The target is a DUF1062 domain-containing protein from Eubacteriales.

Target sequence: MSYDIENKYKILPRKSYEIIRNCPKCGCKTNYINTNNFRVNANGKALDVWLIYQCEKCRHTYNLTIYERVKMSCINKQEYDKFIRNDFNLAFEYGTRKEIFLRNNAVIDEDKIIYDILFKDKLGKCVSDKEMIMIIDNPYELKIRVDKVLSEIINVSRNKVKDMIKKKVIRSKEYNNLEKSHVGKLMKIELSTIV

Starting binder sequence: EPWIRVKGSREAQGEFDGNLILIFQRRDGLPLEEAIARYIFFYRWISGSTESDAALAAQFRRAYADLQRVIARQRAAQ

Structure prediction before any mutation:
């Protein structure tokens, strides 16, 4: 009897993203940090919501638009209450949603994204007769090099990972040039023990 | 089914090691101790480890045994 082994890994951001922008008070580009506080303006039928960011050096405020003149009748009551009480998980969720930054023309500091690679404990999958298969889920589509992610999973240097790719010990059917690739939304990696 | 961080996790490392030992064992029809010996050679190549064969063998026997317990539980639940 033969079963495939599926090692499930998930890449998640540990912190909300930082914004790079010119700070008018500092007079230069700085990083703006998510304060986890919302600003809410409910003028009759219309709702405006911002997520408040502040310059890391001088605390100058930048407001990231979440809702702009949205009808109050269209808003989930639970979400509205979370805005009012500055719900931390909601602020984190919006602070890791890249489409919100794009909509605001806000530039994410991609080099400062802090992430974790998580492993699903006690998967219990049976071993394949052929090769080890690793499934890597990147639901936030973080821009991370394949060799960096694999070096953390396998616990070897990034240069050793590149060597393993060159020697076909690490392979992917989805990527022609795995050595130079970033992790996609869902990546399947095959590990062969033939050296 | 809790998610745990890979970095610094002995359980994540042990499951990785155990899976590869099983592949060596099944693919080549090896007895467990021979599969472990072959995995030690592969492990040194990828990690650069200088630990003794005895220490690595003990570590990998534990990883294999842990994986076998998980597999047995899963089969019993099916």
């Amino acid at each position: 009897m033969s079963y495939d082994i599926e090692n499930k890994y998930k890449i998640l951001p540990r912190k909300s993203y930082e914004i790079i922008r010119n700070c008018p008070k500092c007079g230069c580009k700085t990083n703006y940090i998510n304060t986890n506080n919302f600003r809410v303006n409910a003028n009759g039928k219309a709702l405006d919501v911002w997520l408040i960011y502040q310059c890391e050096k001088c605390r100058h405020t930048y407001n990231l638009t979440i809702y702009e003149r949205v009808k109050m009748s269209c808003i989930n009551k639970q979400e509205y209450d979370k805005f009012i009480r500055n719900d931390f998980n909601l602020a984190f969720e919006y602070g890791t949603r890249k489409e919100i930054f794009l909509r605001n023309n806000a530039v994410i500091d991609e080099d400062k994204i802090i992430y974790d690679i998580l492993f699903k404990d006690k998967l219990g999958k049976c071993v394949s007769d052929k090769e080890m298969i690793m499934i890597i889920d990147n639901p936030y589509e973080l821009k991370i090099r394949v060799d960096k992610v694999l070096s953390e999973i396998i616990n070897v240097s990034r240069n050793k990972v590149k060597d393993m790719i060159k020697k076909k010990v690490i392979r992917s059917k989805e990527y022609n040039n795995l050595e130079k690739s970033h992790v996609g939304k869902l990546m399947k990696i095959e590990l062969s023990t033939i050296v | 089914e809790p998610w745990i961080r890979v970095k610094g996790s002995r359980e994540a490392q042990g499951e990785f090691d155990g899976n590869l030992i099983l592949i060596f064992q099944r693919r080549d029809g090896l007895p467990l101790e021979e599969a472990i010996a072959r995995y030690i050679f592969f492990y040194r190549w990828i990690s650069g480890s200088t630990e003794s064969d005895a220490a690595l063998a003990a570590q990998f026997r534990r990883a294999y045994a842990d994986l076998q317990r998980v597999i047995a539980r899963q089969r019993a639940a099916q």

All structures and binding changes here are computed rather than measured, with each outcome reflecting how a structure prediction model scores the interface.

## Glu15Arg

What does Glu15Arg do in the binder's first helix?

It is predicted to impair binding severely. Glu15 rests against the target's Phe119, but the mutant cannot be placed reliably on the target, so its contacts offer no explanation.

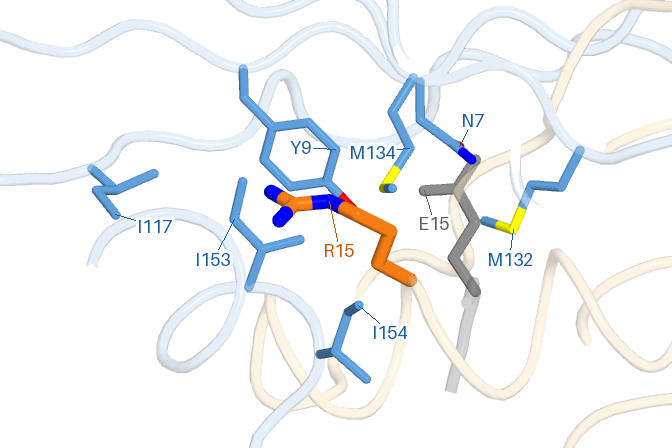
Glu15Arg overlaid on the earlier pose, with the old side chain gray, the new one orange and target residues, including Tyr9 and Ile117, blue. Only one of the repeated predictions is pictured each time, with dashes for its possible hydrogen bonds; only those that persist from model to model count as bonds in the text.

## Arg5Glu and Arg27Ile

How does the binder fare with Arg5Glu in its opening loop and Arg27Ile in its first helix?

It is predicted to bind far worse. Arg5 forms a salt bridge with the target's Asp116, and Arg27 hydrogen-bonds to the target's Thr193. The mutant's pose is uncertain, but glutamate cannot keep that bridge, nor isoleucine a side-chain hydrogen bond, so either swap could be responsible.

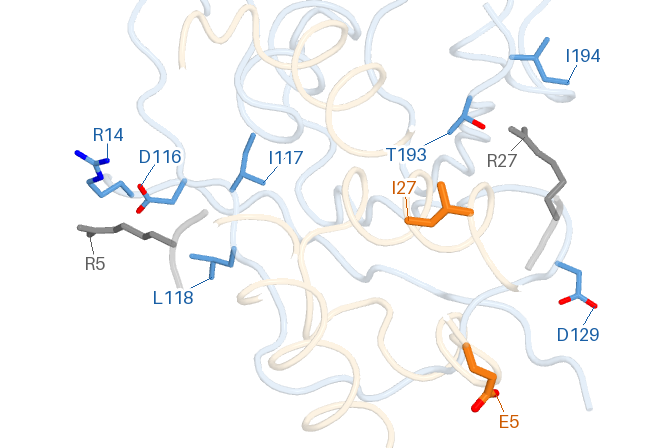
Arg5Glu and Arg27Ile on the earlier pose, with target residues Arg14, Asp116 and Thr193.

## Phe24Tyr

Does Phe24Tyr, which adds a hydroxyl in the first helix, make a difference?

The swap is expected to help, and this mutant becomes the best design so far. Both rings lie against the target's Thr193, and no new hydrogen bond appears, so the contacts leave the gain unexplained.

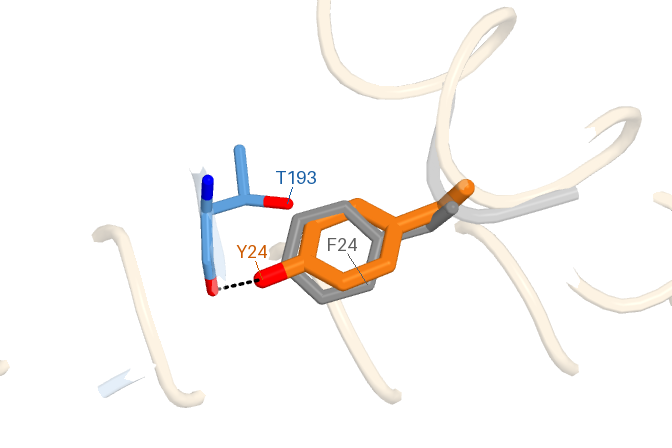
Phe24Tyr with the target's Thr193.

## Glu1Gln

What happens when Glu1Gln neutralizes the binder's first side chain?

It is predicted to be tolerated, with little change, and is not kept. Glu1 sits near the target's similarly charged Asp121, whereas Gln1 touches the target's Lys120 and makes a backbone hydrogen bond to it. Easing that repulsion seems to count for little alone.

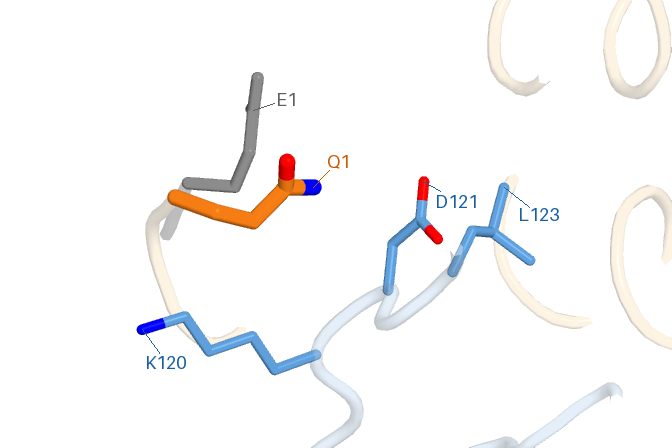
Glu1Gln with target residues Lys120, Asp121 and Leu123.

## Leu67Trp

What comes of Leu67Trp in the binder's third helix?

The mutant is far inferior by the score. Leu67 has no consistent target contact in the best design so far, and the tryptophan version finds no dependable pose. The bulky ring might disturb the binder's own packing, though the contacts cannot show this.

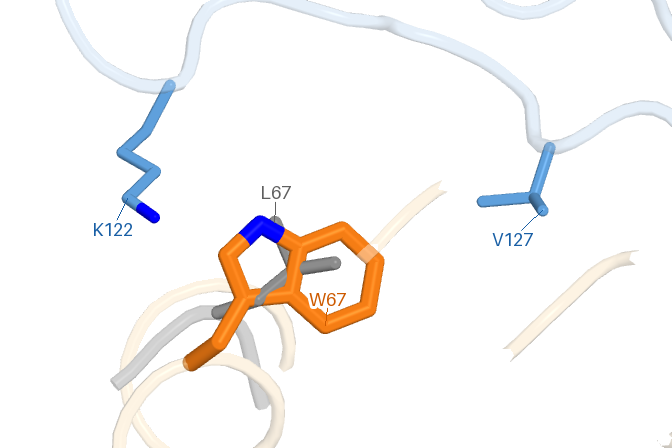
Leu67Trp on the earlier pose, with target residues Lys122 and Val127.

## Trp45Asp

How does the binder respond to Trp45Asp in its second helix?

The swap is predicted to be very damaging. Trp45 lies against the target's Met164, Lys167 and Val169 and makes a backbone hydrogen bond to its Lys160. The mutant's placement is unclear, but this version of the binder may depend on a broad ring surface that aspartate lacks.

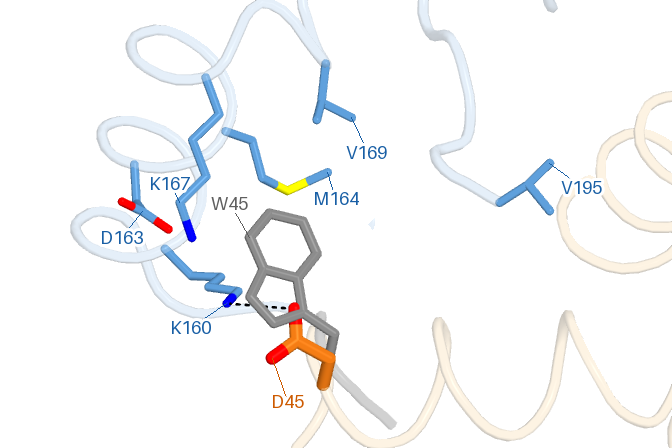
Trp45Asp with target residues Lys160, Met164, Lys167 and Val169.

## Ser47Asp

What about Ser47Asp, further along the same helix?

This is expected to hurt badly. Ser47 only grazes the target's Val156, and no reliable complex emerges with aspartate. A charge beside that nonpolar side chain may be costly to shield from water.

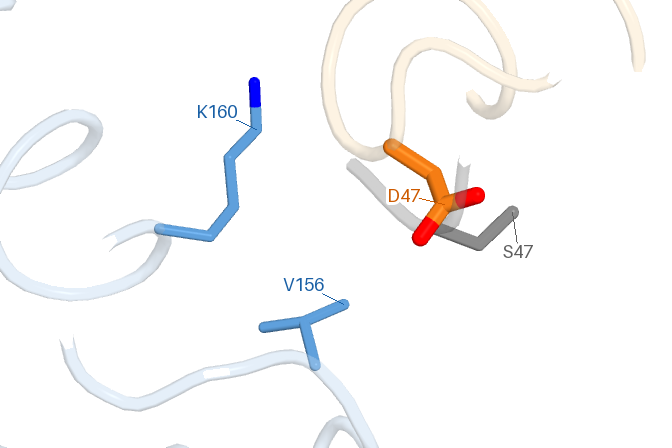
Ser47Asp with target residues Val156 and Lys160.

## Ile46Thr

What is the effect of Ile46Thr, also in the second helix?

The mutant is predicted to bind much worse. Ile46 reaches the target's Val156 and Met164, while the smaller, more polar threonine keeps only Met164. The binder's Phe42 also loses touch with the target's Val169, and its Ile23 with the target's Glu131. This patch probably needs isoleucine's nonpolar bulk.

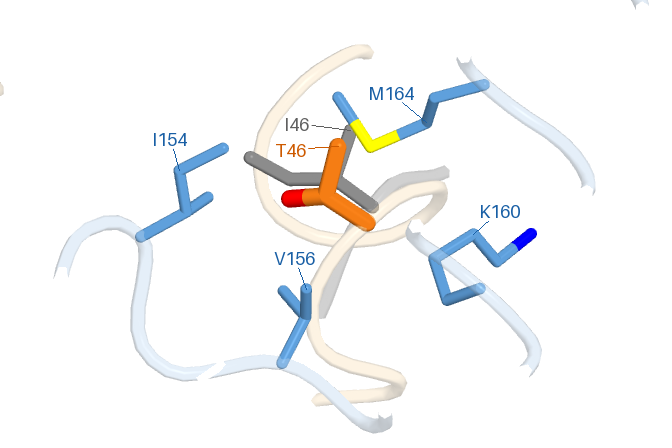
Ile46Thr with target residues Val156 and Met164.

## Glu1Gln and Tyr24Ile

What if Glu1Gln in the opening loop is paired with Tyr24Ile in the first helix?

The pair is predicted to improve binding, and both swaps are carried forward. Gln1 meets the target's Lys120 and removes a negative charge near its Asp121, while Ile24 takes over the contact with its Thr193. Since Glu1Gln alone changes little, the gain probably comes from isoleucine or from the combination. Position 24 apparently needs no aromatic ring.

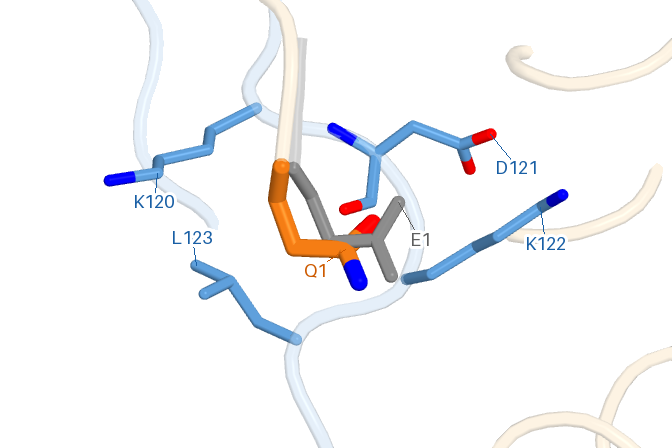
Glu1Gln with target residues Lys120 and Asp121.

## Gln1Tyr and Phe42Asn

How do Gln1Tyr at the binder's tip and Phe42Asn in its second helix work out together?

They are predicted to impair binding greatly. Tyr1 keeps the contact with the target's Lys120. Phe42 lies against the target's Val169 and Thr193, whereas Asn42 hydrogen-bonds to the target backbone at Ile194 and Val195. The binder's Trp45 and Ile46 lose the target's Val169 and Met164, respectively. New polar bonds may be a poor trade for nonpolar packing, although neither swap is tested alone.

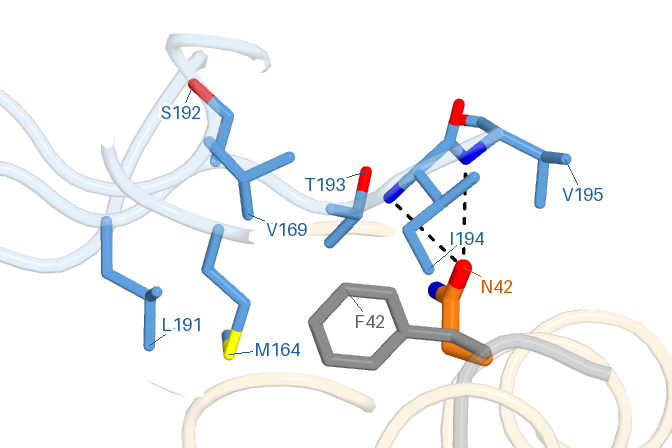
Phe42Asn with target residues Val169, Thr193, Ile194 and Val195.

## Glu15Arg with Gln1 and Ile24 in place

What does Glu15Arg do in the first helix of a binder carrying Gln1 and Ile24?

Here it is predicted to bind far better, giving a new best design so far. Arg15 keeps the contact with the target's Phe119 and turns a like-charge pairing with its Asp121 into a salt bridge. The binder's Asn19 also gains a hydrogen bond to the backbone of the target's Ile5. Charge matching plausibly helps, but the same swap scores far worse in the starting design, so its value seems to depend on binder position 1, 24 or both.

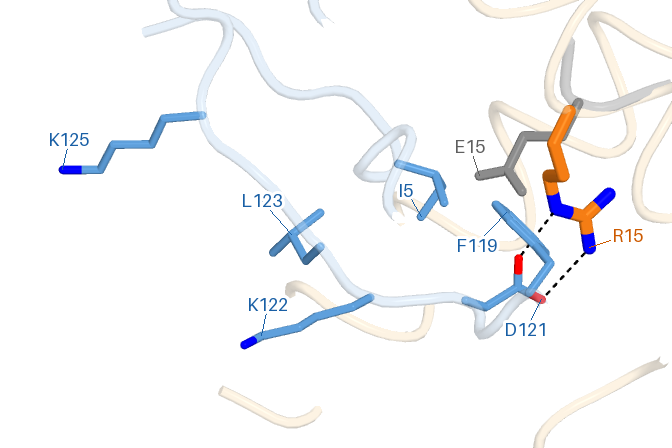
Glu15Arg with target residues Ile5, Phe119 and Asp121.

## Arg27His and Phe42Asn

Where do Arg27His in the first helix and Phe42Asn in the second leave the binder?

It ends up far inferior by the score. Arg27 touches the target's Lys130 and hydrogen-bonds to its Thr193, while Phe42 nestles among the target's Val169, Leu191, Thr193 and Ile194. The mutant has no trustworthy pose. Both mutants containing Asn42 fare poorly, which casts suspicion on that swap without isolating it.

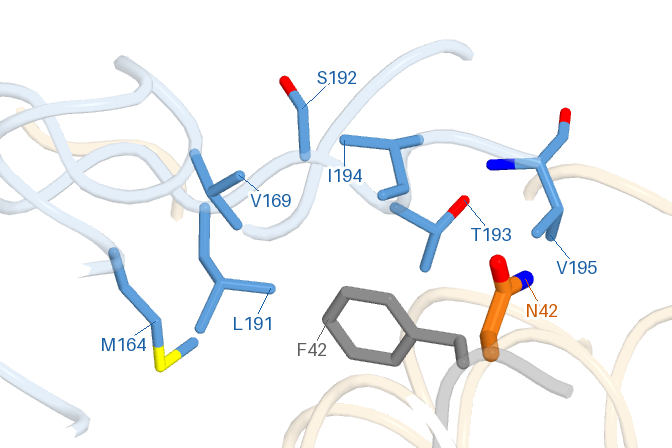
Phe42Asn on the earlier pose, with target residues Val169, Leu191, Thr193 and Ile194.

## Trp3Gln and Arg75Phe

What follows from Trp3Gln in the opening loop plus Arg75Phe in the third helix?

Together they are expected to hurt greatly. Trp3 spreads over the target's Lys10, Leu118, Phe119 and Lys120, and Arg75 leans on the target's Tyr3 and Leu123. Losing the large ring is a plausible cause, but with paired swaps and an unsettled pose, the blame cannot be assigned.

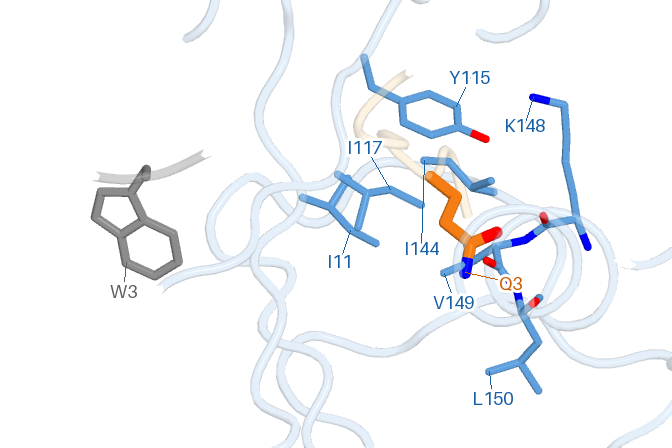
Trp3Gln on the earlier pose, with target residues Ile11, Tyr115 and Ile117.

## Leu20Asn

Does Leu20Asn in the first helix matter?

The swap is predicted to be highly damaging. Leu20 sits against the target's Met132 and Leu191, and the mutant cannot be positioned with confidence. Asparagine is close in size, so its polar amide is probably what suits these nonpolar neighbours poorly.

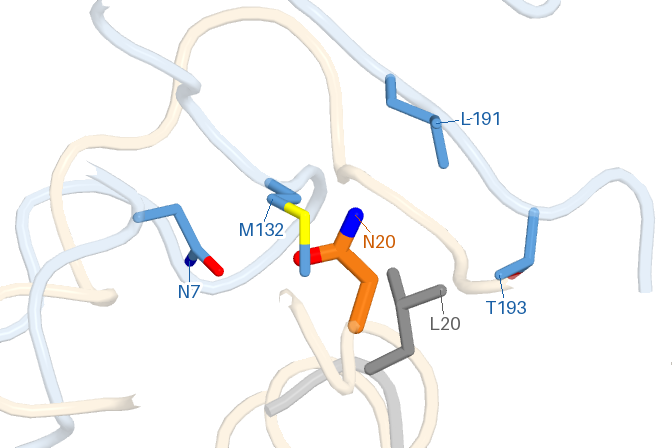
Leu20Asn on the earlier pose, with target residues Met132 and Leu191.

## Ile24Arg and Arg27Lys

How does the first helix take Ile24Arg together with Arg27Lys?

This mutant is predicted to bind far worse. The binder's Ile24 and Arg27 both meet the target's Thr193, through packing and a hydrogen bond respectively, and the new contacts are uncertain. Arginine may be too polar for position 24, or lysine too short for position 27.

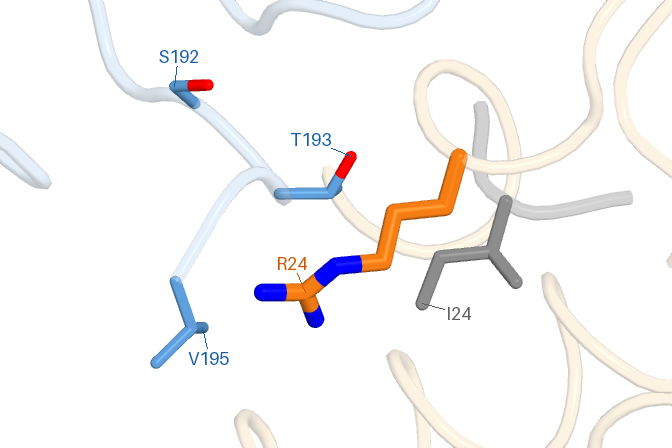
Ile24Arg with target residues Ser192, Thr193 and Val195.

## Leu20Tyr

What if Leu20Tyr puts an aromatic ring in the first helix?

It is predicted to impair binding sharply. No convincing pose shows tyrosine taking over leucine's contacts with the target's Met132 and Leu191. Taken with the asparagine result, this suggests a site that prefers a side chain both nonpolar and moderate in size.

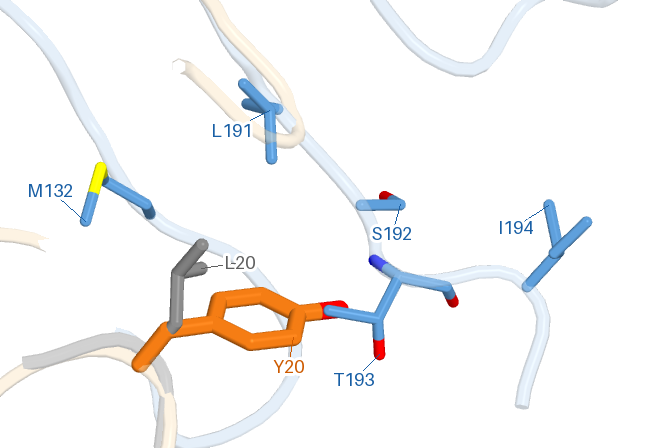
Leu20Tyr on the earlier pose, with target residues Met132, Leu191 and Thr193.

## Trp45Asp with Gln1, Arg15 and Ile24 in place

What does Trp45Asp do in the second helix of the best design so far?

Here it is predicted to be tolerated, scoring about the same, and Trp45 stays. Asp45 keeps the backbone hydrogen bond to the target's Lys160 but gives up the ring's contacts with its Met164, Lys167, Val169 and Ile194. Elsewhere, the binder's Arg26 gains a hydrogen bond to the backbone of the target's Cys126. Given the large predicted loss from this swap earlier, the altered first helix may make the ring dispensable.

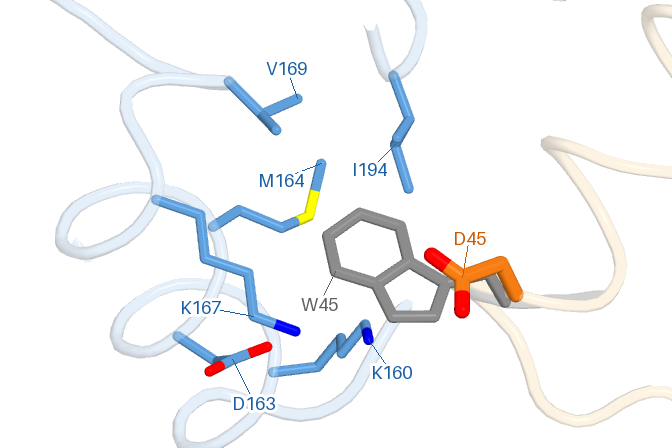
Trp45Asp with target residues Lys160, Met164, Lys167 and Val169.

## The best design overall

The best design carries Glu1Gln, Glu15Arg and Phe24Ile, and is predicted to bind far better than the start, with a confidently modelled interface.

Its sequence: QPWIRVKGSREAQGRFDGNLILIIQRRDGLPLEEAIARYIFFYRWISGSTESDAALAAQFRRAYADLQRVIARQRAAQ

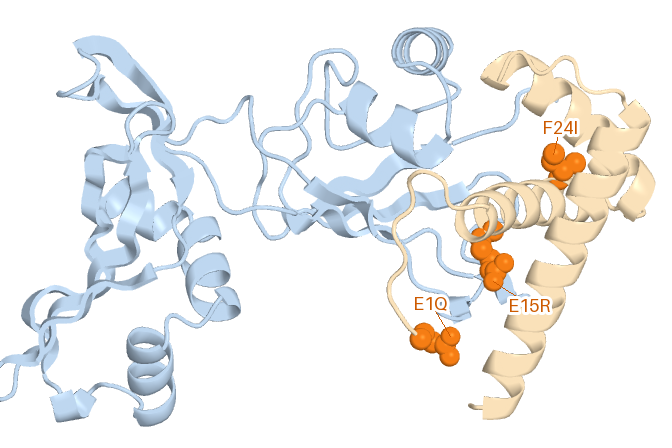
The whole final complex, with the target pale blue, the binder pale orange and the side chains that differ from the start as orange spheres.

## What this target wants from a binder

The predictions favor a nonpolar core: binder Leu20 against the target's Met132 and Leu191, Ile46 against its Val156 and Met164, and probably Phe42 against its Val169. Beside the target's Thr193, they favor isoleucine at binder position 24 and probably a hydrogen-bonding arginine at 27. With Gln1 and Ile24 present, they strongly favor Arg15 opposite the target's Asp121.

In the modelled complex, the binder's Ile4 and Val6 pair backbone to backbone with the target's Phe119 and Ile117. The binder's Trp3 ring and Arg5 salt bridge look worth keeping, though neither is changed alone.

The predictions argue against polar side chains at binder positions 20 and 46, and probably 42, as well as large rings at 20 and 67 and aspartate at 47. Positions 15 and 45 depend on the rest of the binder, so a swap there is best judged in the design that will carry it.